Substitutions in a nanobody designed against muconolactone delta-isomerase

The target is muconolactone delta-isomerase from Actinomycetes, an enzyme of aromatic compound breakdown. The binding site consists of an exposed beta strand, neighbouring helical segments and a loop histidine.

Target sequence: MEFLVTMTTHVPDGTPPDTVDDVRAREAAHSRELAEQGHLLRLWRPPLQPGEWRTLGLFAATDAEELERVLASMPLRIWRIDEVTPLSPHPNDPAGHSK

Starting nanobody (VHH): EVQLVESGGGLVQPGGSLRLSCAASGFSSISSRYIGWVRRAPGKGEELVARIVPYDGSTYYADSVKGRFTISADISKNTAYLQMNSLRVEDTAVYYCARLMVFIGSPDLVLIWGQGTLVTVSS

Predicted structure:
């Protein structure tokens, strides 16, 4: 199944910038691992106001429980709130033509 | 190890009020977590009553409880609360504190259940 996940990050006040940089770096590395595993398919930035930290991700997982394990494995999860939209194939999807 | 412990249930007359508490332990903060209350009444399925994100105070309420119930959180005590006013007989249920995965267009998934606290609304 595929899931569109809106990932909103709130770093606690007073968090040292070096700590934030470390988590960002670990997040980037982990995202590449998830992509290699076939779990993370796409990332996008939505329109944002100053100070907002939000990312849209397209994830693949067998079910919601596996998706939660994938999301919980991500370093940024410690500061992140996730909202999930489960997706079904659309017959008119240009990318979904199978042969 | 994460645990959610409810308290505050009991017997109350119609029109009365109760305040439920949910103390969280086993993780450092509820600040960036979806915490909510799910109720299970005899002969009925589960209903998500209310949900909060303590960090920014965002809330959700089921239509059946809007205007009567208020969810809140105290991050410093790692505790969420459900203030239930104007109680009706149909509010009788076991109320579970829950950590949730939020879905848009689908019911939320409960990741962690509390033990439940019984609320009985009766004359």
């Amino acid at each position: 199944m595929e899931f569109l996940v809106t990932m909103t990050t709130h770093v606690p006040d007073g968090t040292p910038p070096d700590t934030v940089d470390d988590v960002r770096a670990r997040e980037a590395a982990h995202s590449r691992e998830l992509a290699e595993q076939g779990h993370l398919l796409r990332l996008w930035r939505p329109p944002l106001q100053p100070g907002e930290w939000r990312t849209l991700g397209l994830f693949a997982a067998t079910d919601a429980e596996e998706l939660e394990r994938v999301l919980a494995s991500m370093p940024l999860r410690i500061w992140r709130i996730d909202e999930v939209t489960p997706l079904s194939p659309h017959p008119n999807d240009p990318a979904g033509h199978s042969k | 190890e994460v645990q959610l412990v409810e308290s505050g249930g009991g017997l109350v007359q119609p029109g009365g009020s109760l305040r439920l508490s949910c103390a969280a332990s086993g993780f450092s903060s509820i600040s960036s977590r979806y915490i909510g209350w799910v109720r299970r009444a005899p002969g009925k399925g589960e209903e998500l009553v209310a949900r909060i994100v303590p960090y920014d105070g965002s809330t959700y309420y089921a239509d059946s409880v809007k205007g009567r119930f208020t969810i809140s959180a105290d991050i410093s005590k790692n505790t969420a609360y459900l203030q239930m006013n104007s109680l009706r007989v149909e509010d009788t249920a076991v109320y579970y504190c829950a950590r949730l995965m939020v879905f848009i267009g689908s019911p939320d998934l409960v990741l962690i259940w509390g033990q439940g606290t019984l609320v009985t609304v009766s004359s």

All structures and binding outcomes described here are computational predictions, not measurements. Residues are numbered sequentially along each chain, without an antibody numbering scheme.

In the starting design, the binder's CDR3 residues Val102 and Ile104 form backbone hydrogen bonds with target Val84, while its Met101, Phe103 and Leu111 pack against the strand and adjacent helix. Binder Tyr34 and Val53 meet target Ile81, and binder Tyr55 meets target His10. Each variant is compared with the parent, the best design up to that point, and its substitutions are carried forward only if it improves on that parent.

Variant 1, D56G+R99K+L109I+L111Y, is predicted to weaken binding. In the parent, binder Leu111 rests on target Glu68 and binder Arg99 lies near target Arg77, while the other substituted residues make little contact. The variant cannot be placed reliably on the target, and no single substitution can be blamed.

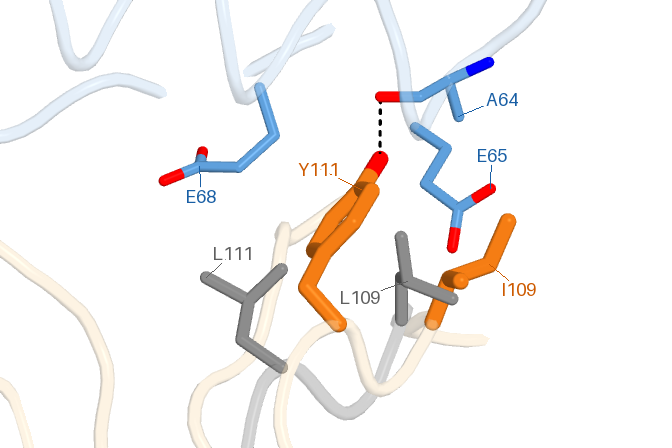
L111Y and L109I beside target Ala64, Glu65 and Glu68, with old side chains in gray, new ones in orange and target residues in blue. In every panel, a dashed line is a polar contact in that particular model; a bond that most other predictions lack is treated as absent in the text.

Variant 2, S32I+L111R, is predicted to be damaging. Ser32 in CDR1 only grazes target residues 78 to 81, whereas binder Leu111 packs against target Glu68. Arginine could in principle pair with that glutamate, but no dependable complex emerges to support such a pairing.

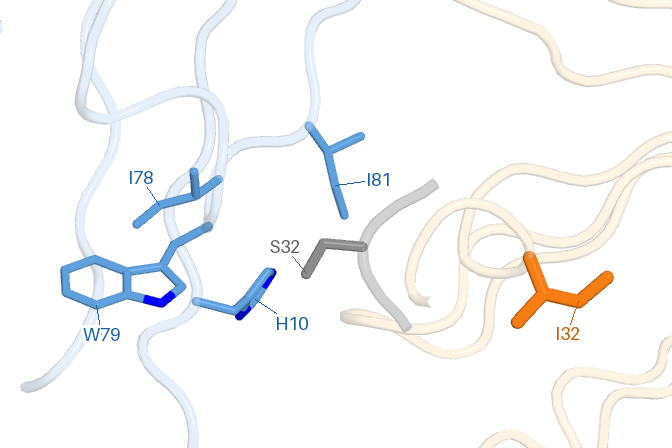
S32I, laid onto the parent's pose, with target His10, Ile78, Trp79 and Ile81.

Variant 3 carries L109I alone and is predicted to be tolerated. Either isomer only brushes target Ala64, which may explain the indifference. Binder Ser32 and Arg33 pick up contacts with target Ile81 and Ile78, respectively, without a net benefit.

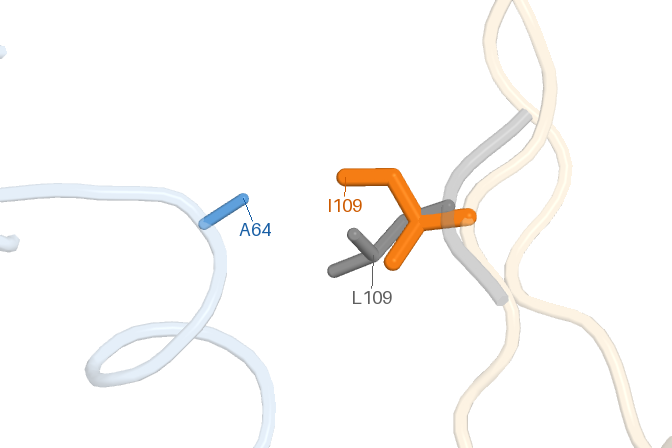
L109I beside target Ala64.

In variant 4, Y34F+V102A+I104T+L111D, binding is predicted to weaken. Phenylalanine lacks the hydroxyl through which binder Tyr34 bonds to target Glu83, the strand-pairing positions 102 and 104 lose nonpolar surface, and aspartate brings negative charge toward target Glu68. Any of these could contribute, but the variant's binding mode is uncertain.

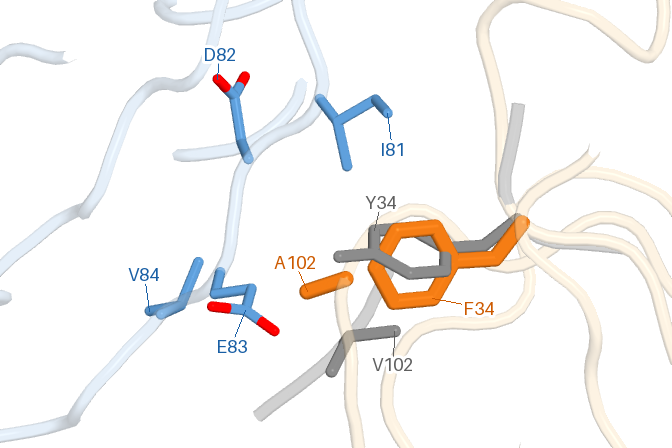
Y34F and V102A, laid onto the parent's pose, with target residues Ile81 to Val84.

Variant 5, S32L+Y34K, is predicted to leave binding about the same. Binder Leu32 reaches target His10, Trp79 and Ile81, but Lys34 gives up the tyrosine's contacts with target Ile81 and Glu83. Elsewhere, binder Val53 leaves Ile81, while gains include a hydrogen bond from binder Arg33 to the backbone of target Arg80. Gains and losses plausibly cancel.

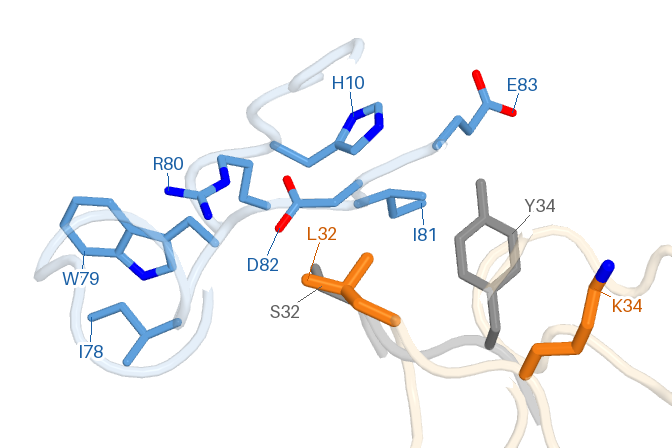
S32L and Y34K with target His10 and residues Ile78 to Glu83.

The single substitution of variant 6, L111N, is predicted to be damaging. The parent's leucine lies against target Glu68, and with the similarly sized but polar asparagine the binder has no well-defined placement. This suggests that position 111 needs nonpolar surface even beside a charged residue, perhaps to cover the glutamate's methylene groups.

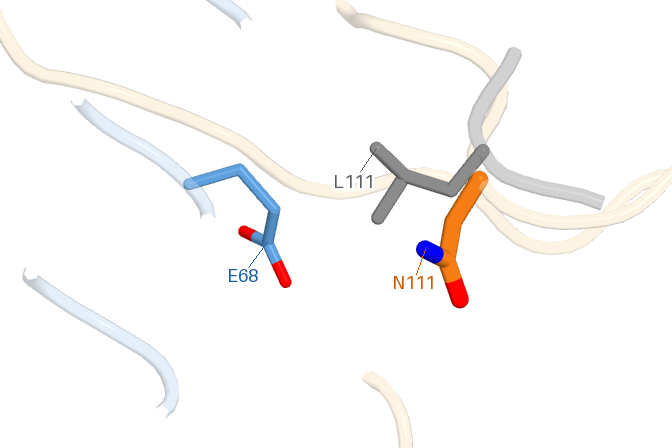
L111N, laid onto the parent's pose, beside target Glu68.

Variant 7, S106L, is predicted to strengthen binding. Serine at this CDR3 position hardly reaches target Pro86, whereas leucine packs against it. Covering the nonpolar proline ring at the end of the strand is the likely source of the gain. This variant becomes the parent.

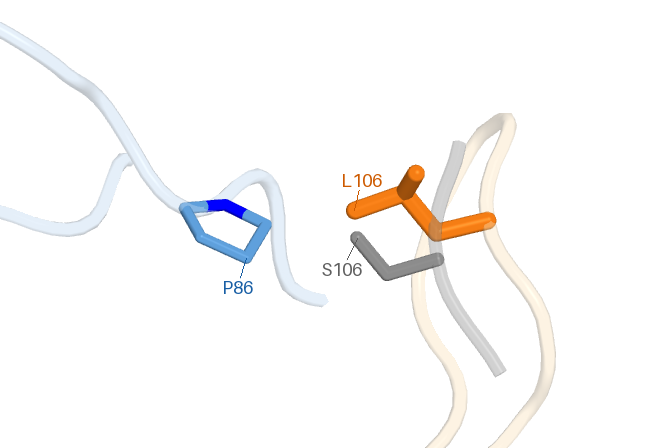
S106L beside target Pro86.

Variant 8, Y55F+F103I, is predicted to be tolerated. Binder Phe55 keeps the contact with target His10 and adds Ile81, while the smaller Ile103 retains target Pro86 but loses Val84. Binder Leu106 also leaves Pro86, and the parent's salt bridge from binder Arg99 to target Glu68 disappears. Added CDR2 packing may offset these CDR3 losses.

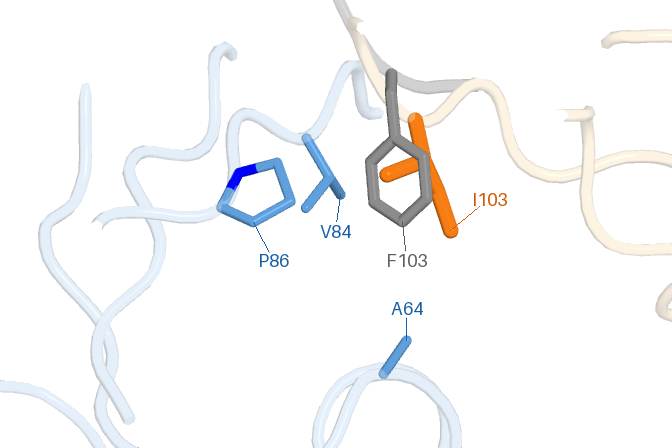
F103I with target Ala64, Val84 and Pro86.

In variant 9, I104Y is predicted to weaken binding. Both isoleucine and tyrosine lie against target Glu83 and hydrogen bond to the backbone of Val84, so the contacts do not explain the difference. A compact, beta-branched residue may fit this stretch of CDR3 better than a large ring.

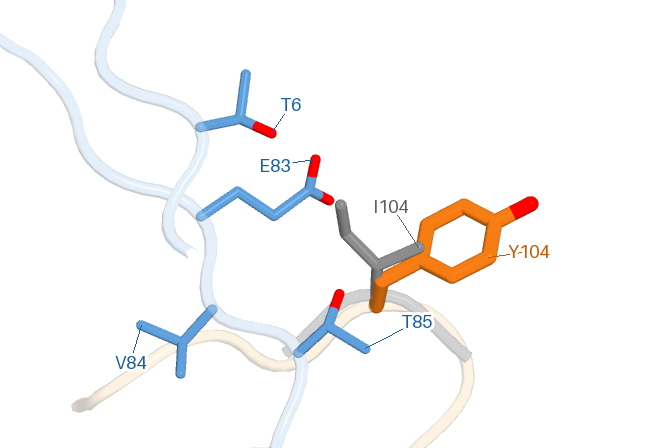
I104Y with target Thr6, Glu83, Val84 and Thr85.

Variant 10, Y34L+Y55D, is predicted to be severely damaging. It removes the aromatic rings that meet target Ile81 and His10, and no reliable complex is obtained. Placing a charged aspartate near this largely nonpolar patch may be costly, although its effect cannot be separated from that of Y34L.

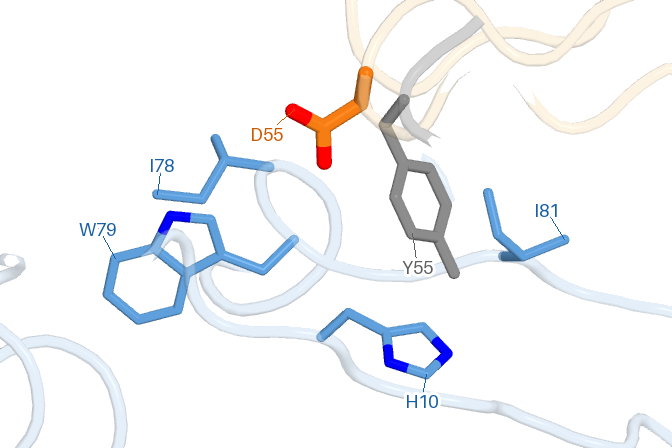
Y55D with target His10, Ile78, Trp79 and Ile81.

For variant 11, R33W+L106S, predicted binding is essentially unchanged. Binder Trp33 makes no stable contact but removes a positive charge near target Arg77. Ser106 gives up the packing on target Pro86, and the salt bridge from binder Arg99 is lost, while binder Phe103 and Leu109 settle against target Ala64. Relief of charge repulsion may compensate for losing the leucine. The parent keeps Leu106.

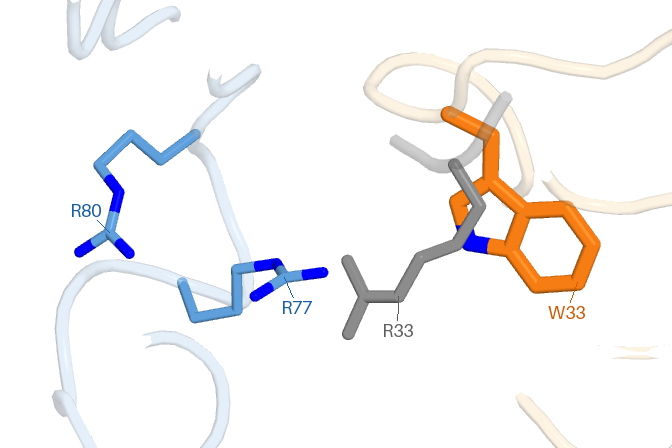
R33W with target Arg77 and Arg80.

Variant 12, R33Y+Y55L+I104P+L109K, is predicted to strengthen binding greatly. Binder Tyr33 packs against target Arg77, replacing a like-charge encounter. Leu55 extends the CDR2 contact from target His10 to Trp79, Arg80 and Ile81. Where binder Leu109 only skimmed the helix, lysine lies on target Ala64 and forms a salt bridge with Glu65. Binder Pro104 still touches target Glu83 but, lacking an amide hydrogen, loses the backbone bond to Val84.

Binder Asp56, Arg99 and Leu111 also gain packing on target Ile81, Glu68 and Ala64, respectively. Better charge matching and broader packing probably outweigh the lost hydrogen bond, though no substitution can be credited individually. This variant becomes the parent.

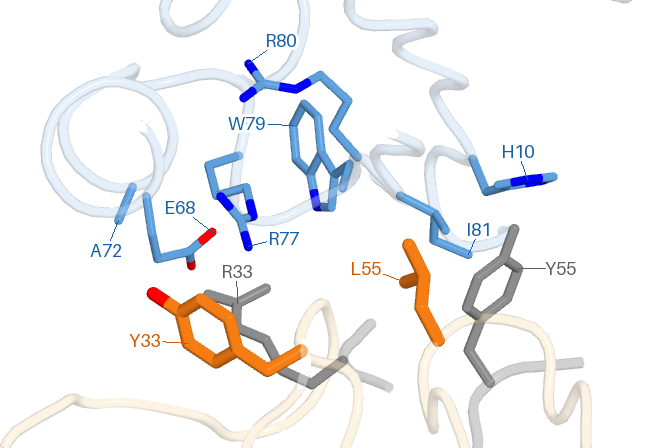
Y55L and R33Y with target His10, Arg77, Trp79, Arg80, Ile81 and nearby residues.

Variant 13, S32D+D56W+M101L+K109H, is predicted to weaken binding sharply. In the parent, Ser32 bonds to the backbone of target Arg77, Asp56 touches target Ile81, and Met101 nestles among target Ala64, Leu67, Glu68 and Val84. Branched leucine may fit that recess poorly, and a mostly neutral histidine is unlikely to sustain the salt bridge to target Glu65. The variant's placement is too uncertain to check either idea.

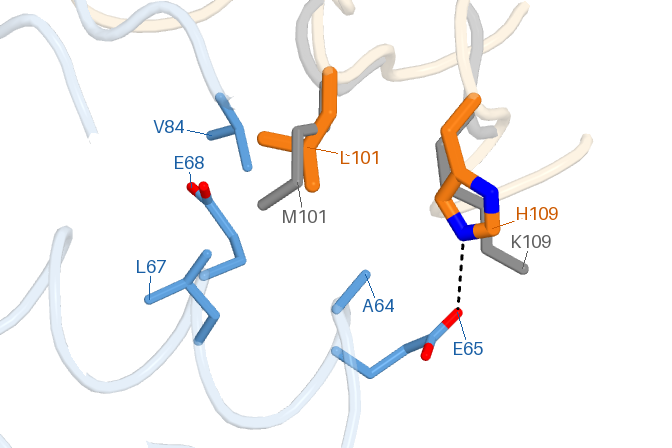
M101L and K109H with target Ala64, Glu65, Leu67, Glu68 and Val84.

Variant 14, F103L+P104I, is predicted to be advantageous. Binder Leu103 covers target Val84 and Pro86 as phenylalanine did, and Ile104 regains the backbone hydrogen bond to Val84 while staying against target Glu83. Restored strand pairing is a plausible cause, although the substitutions are not tested separately. Binder Leu111 loses its contact with target Ala64. This variant becomes the parent.

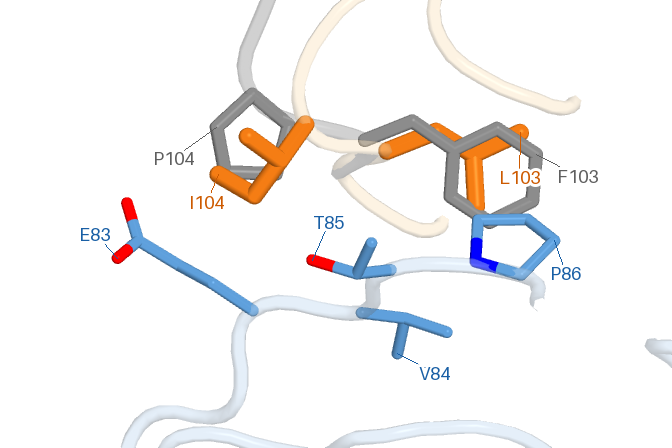
F103L and P104I with target residues Glu83 to Pro86.

Variant 15, Y34L+L55I+D56P+M101T, is predicted to be highly damaging. The parent's Tyr34, Leu55 and Asp56 all converge on target Ile81, so much of that cluster changes at once, and proline also constrains the CDR2 backbone. Threonine is probably too short to fill the space occupied by binder Met101. No trustworthy complex is available to distinguish these effects.

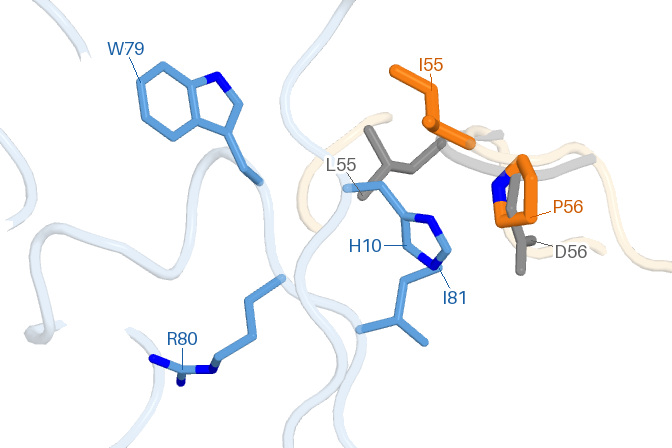
L55I and D56P, laid onto the parent's pose, with target His10, Trp79, Arg80 and Ile81.

In variant 16, S32D+L55F+D56L+L103H, binding is predicted to weaken greatly. Binder Asp32 still bonds to target Arg77, and His103 keeps target Val84 and Pro86. However, binder Phe55 moves to target Pro12, Ile78 and Trp79, while Leu56 occupies the His10, Trp79 and Ile81 patch formerly held by Leu55. Binder Tyr34 and Val53 both leave Ile81, and Arg99 no longer packs on target Glu68. The binder appears to shift, and its new contacts do not seem to replace the old ones.

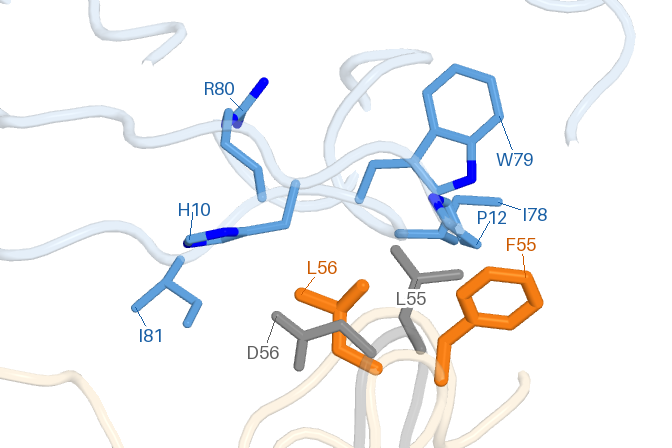
L55F and D56L, with the parent laid onto the new pose, beside target His10, Pro12 and residues Ile78 to Ile81.

Variant 17, M101Y+V102L, is predicted to be strongly damaging. The parent's flexible Met101 fits between the target's helix and strand, next to the backbone bond from binder Val102 to target Val84. A rigid tyrosine may be too bulky there, but the variant has no clear binding mode and V102L could also contribute.

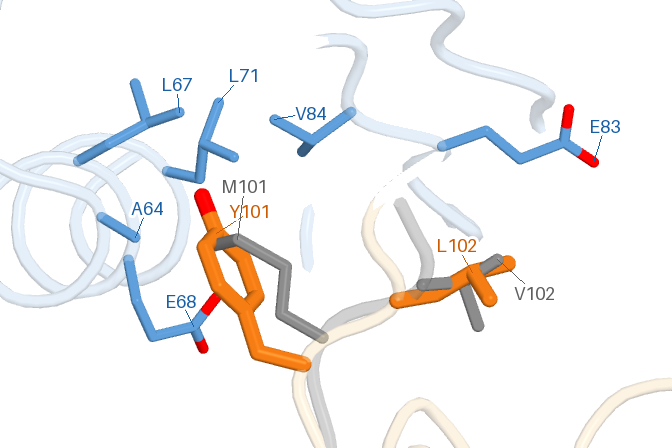
M101Y and V102L with target Ala64, Leu67, Glu68, Leu71, Glu83 and Val84.

Variant 18, Y33T+V102H, is predicted to be tolerated. Binder Thr33 loses the contact with target Arg77, while His102 keeps the backbone bond to target Val84 and adds packing on Glu83. Binder Tyr34 gains target Asp82, whereas binder Leu55 and Arg99 lose packing on target Arg80 and Glu68, respectively. Position 102 may accept histidine because it binds chiefly through its backbone.

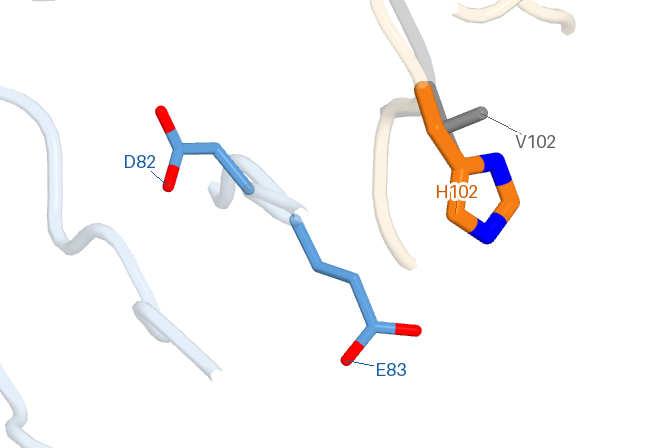
V102H with target Asp82 and Glu83.

Variant 19, I104L+L111Y, is predicted to weaken binding severely. Binder Leu104 keeps its backbone bond to target Val84 but no longer rests on Glu83, and binder Val102 loses its own bond to Val84. Tyr111 touches target Glu65 and Glu68, and Leu103 gains target Ala64, yet binder Tyr34 and Arg99 lose packing on target Ile81 and Glu68. Either substitution might pull CDR3 out of line with the strand.

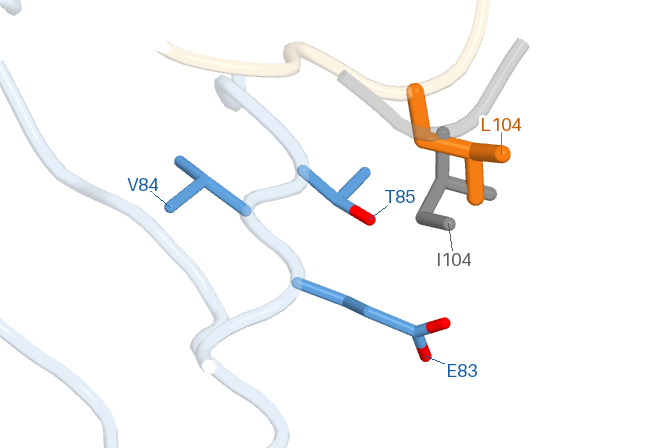
I104L with target Glu83, Val84 and Thr85.

The best design overall is variant 14. It differs from the start by R33Y+Y55L+F103L+S106L+L109K and is predicted to bind far more strongly, with a confidently modelled interface.

Final sequence: EVQLVESGGGLVQPGGSLRLSCAASGFSSISSYYIGWVRRAPGKGEELVARIVPLDGSTYYADSVKGRFTISADISKNTAYLQMNSLRVEDTAVYYCARLMVLIGLPDKVLIWGQGTLVTVSS

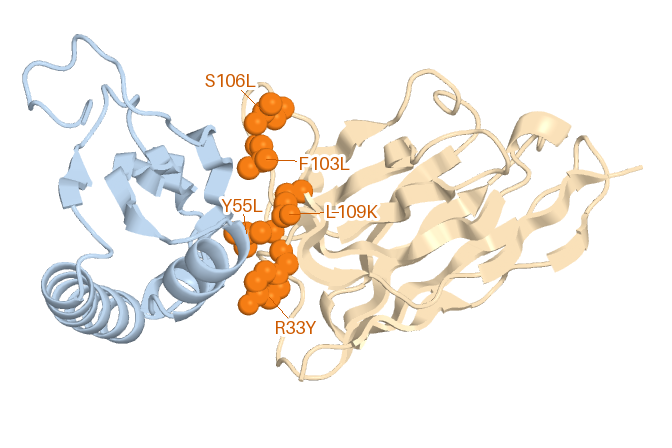
The final complex, with the target in pale blue, the binder in pale orange and side chains that differ from the start as orange spheres.

The predictions favor a binder whose CDR3 pairs with the target strand at Val84 through the backbone of positions 102 and 104, with nonpolar side chains around that pairing. Isoleucine is favored at 104, while 102 can hold valine or histidine. Methionine at 101 fills the recess between helix and strand, leucine or phenylalanine at 103 covers target Val84 and Pro86, leucine at 106 adds to the cover of Pro86, and leucine at 111 lies against target Glu68. Single substitutions support the choices at 104, 106 and 111, whereas the others rest on combined changes.

Around this core, the predictions favor binder Tyr34, Val53, Leu55 and Asp56 gathered on target Ile81, with Leu55 also reaching target His10 and Trp79. They also favor an uncharged residue at binder position 33 near target Arg77 and a lysine at 109 facing target Glu65. Changes to avoid are asparagine at 111 and tyrosine at 104 and, less certainly, charged or aromatic residues at 111, aspartate at 55, replacement of Met101, and combinations that displace the binder from the target strand.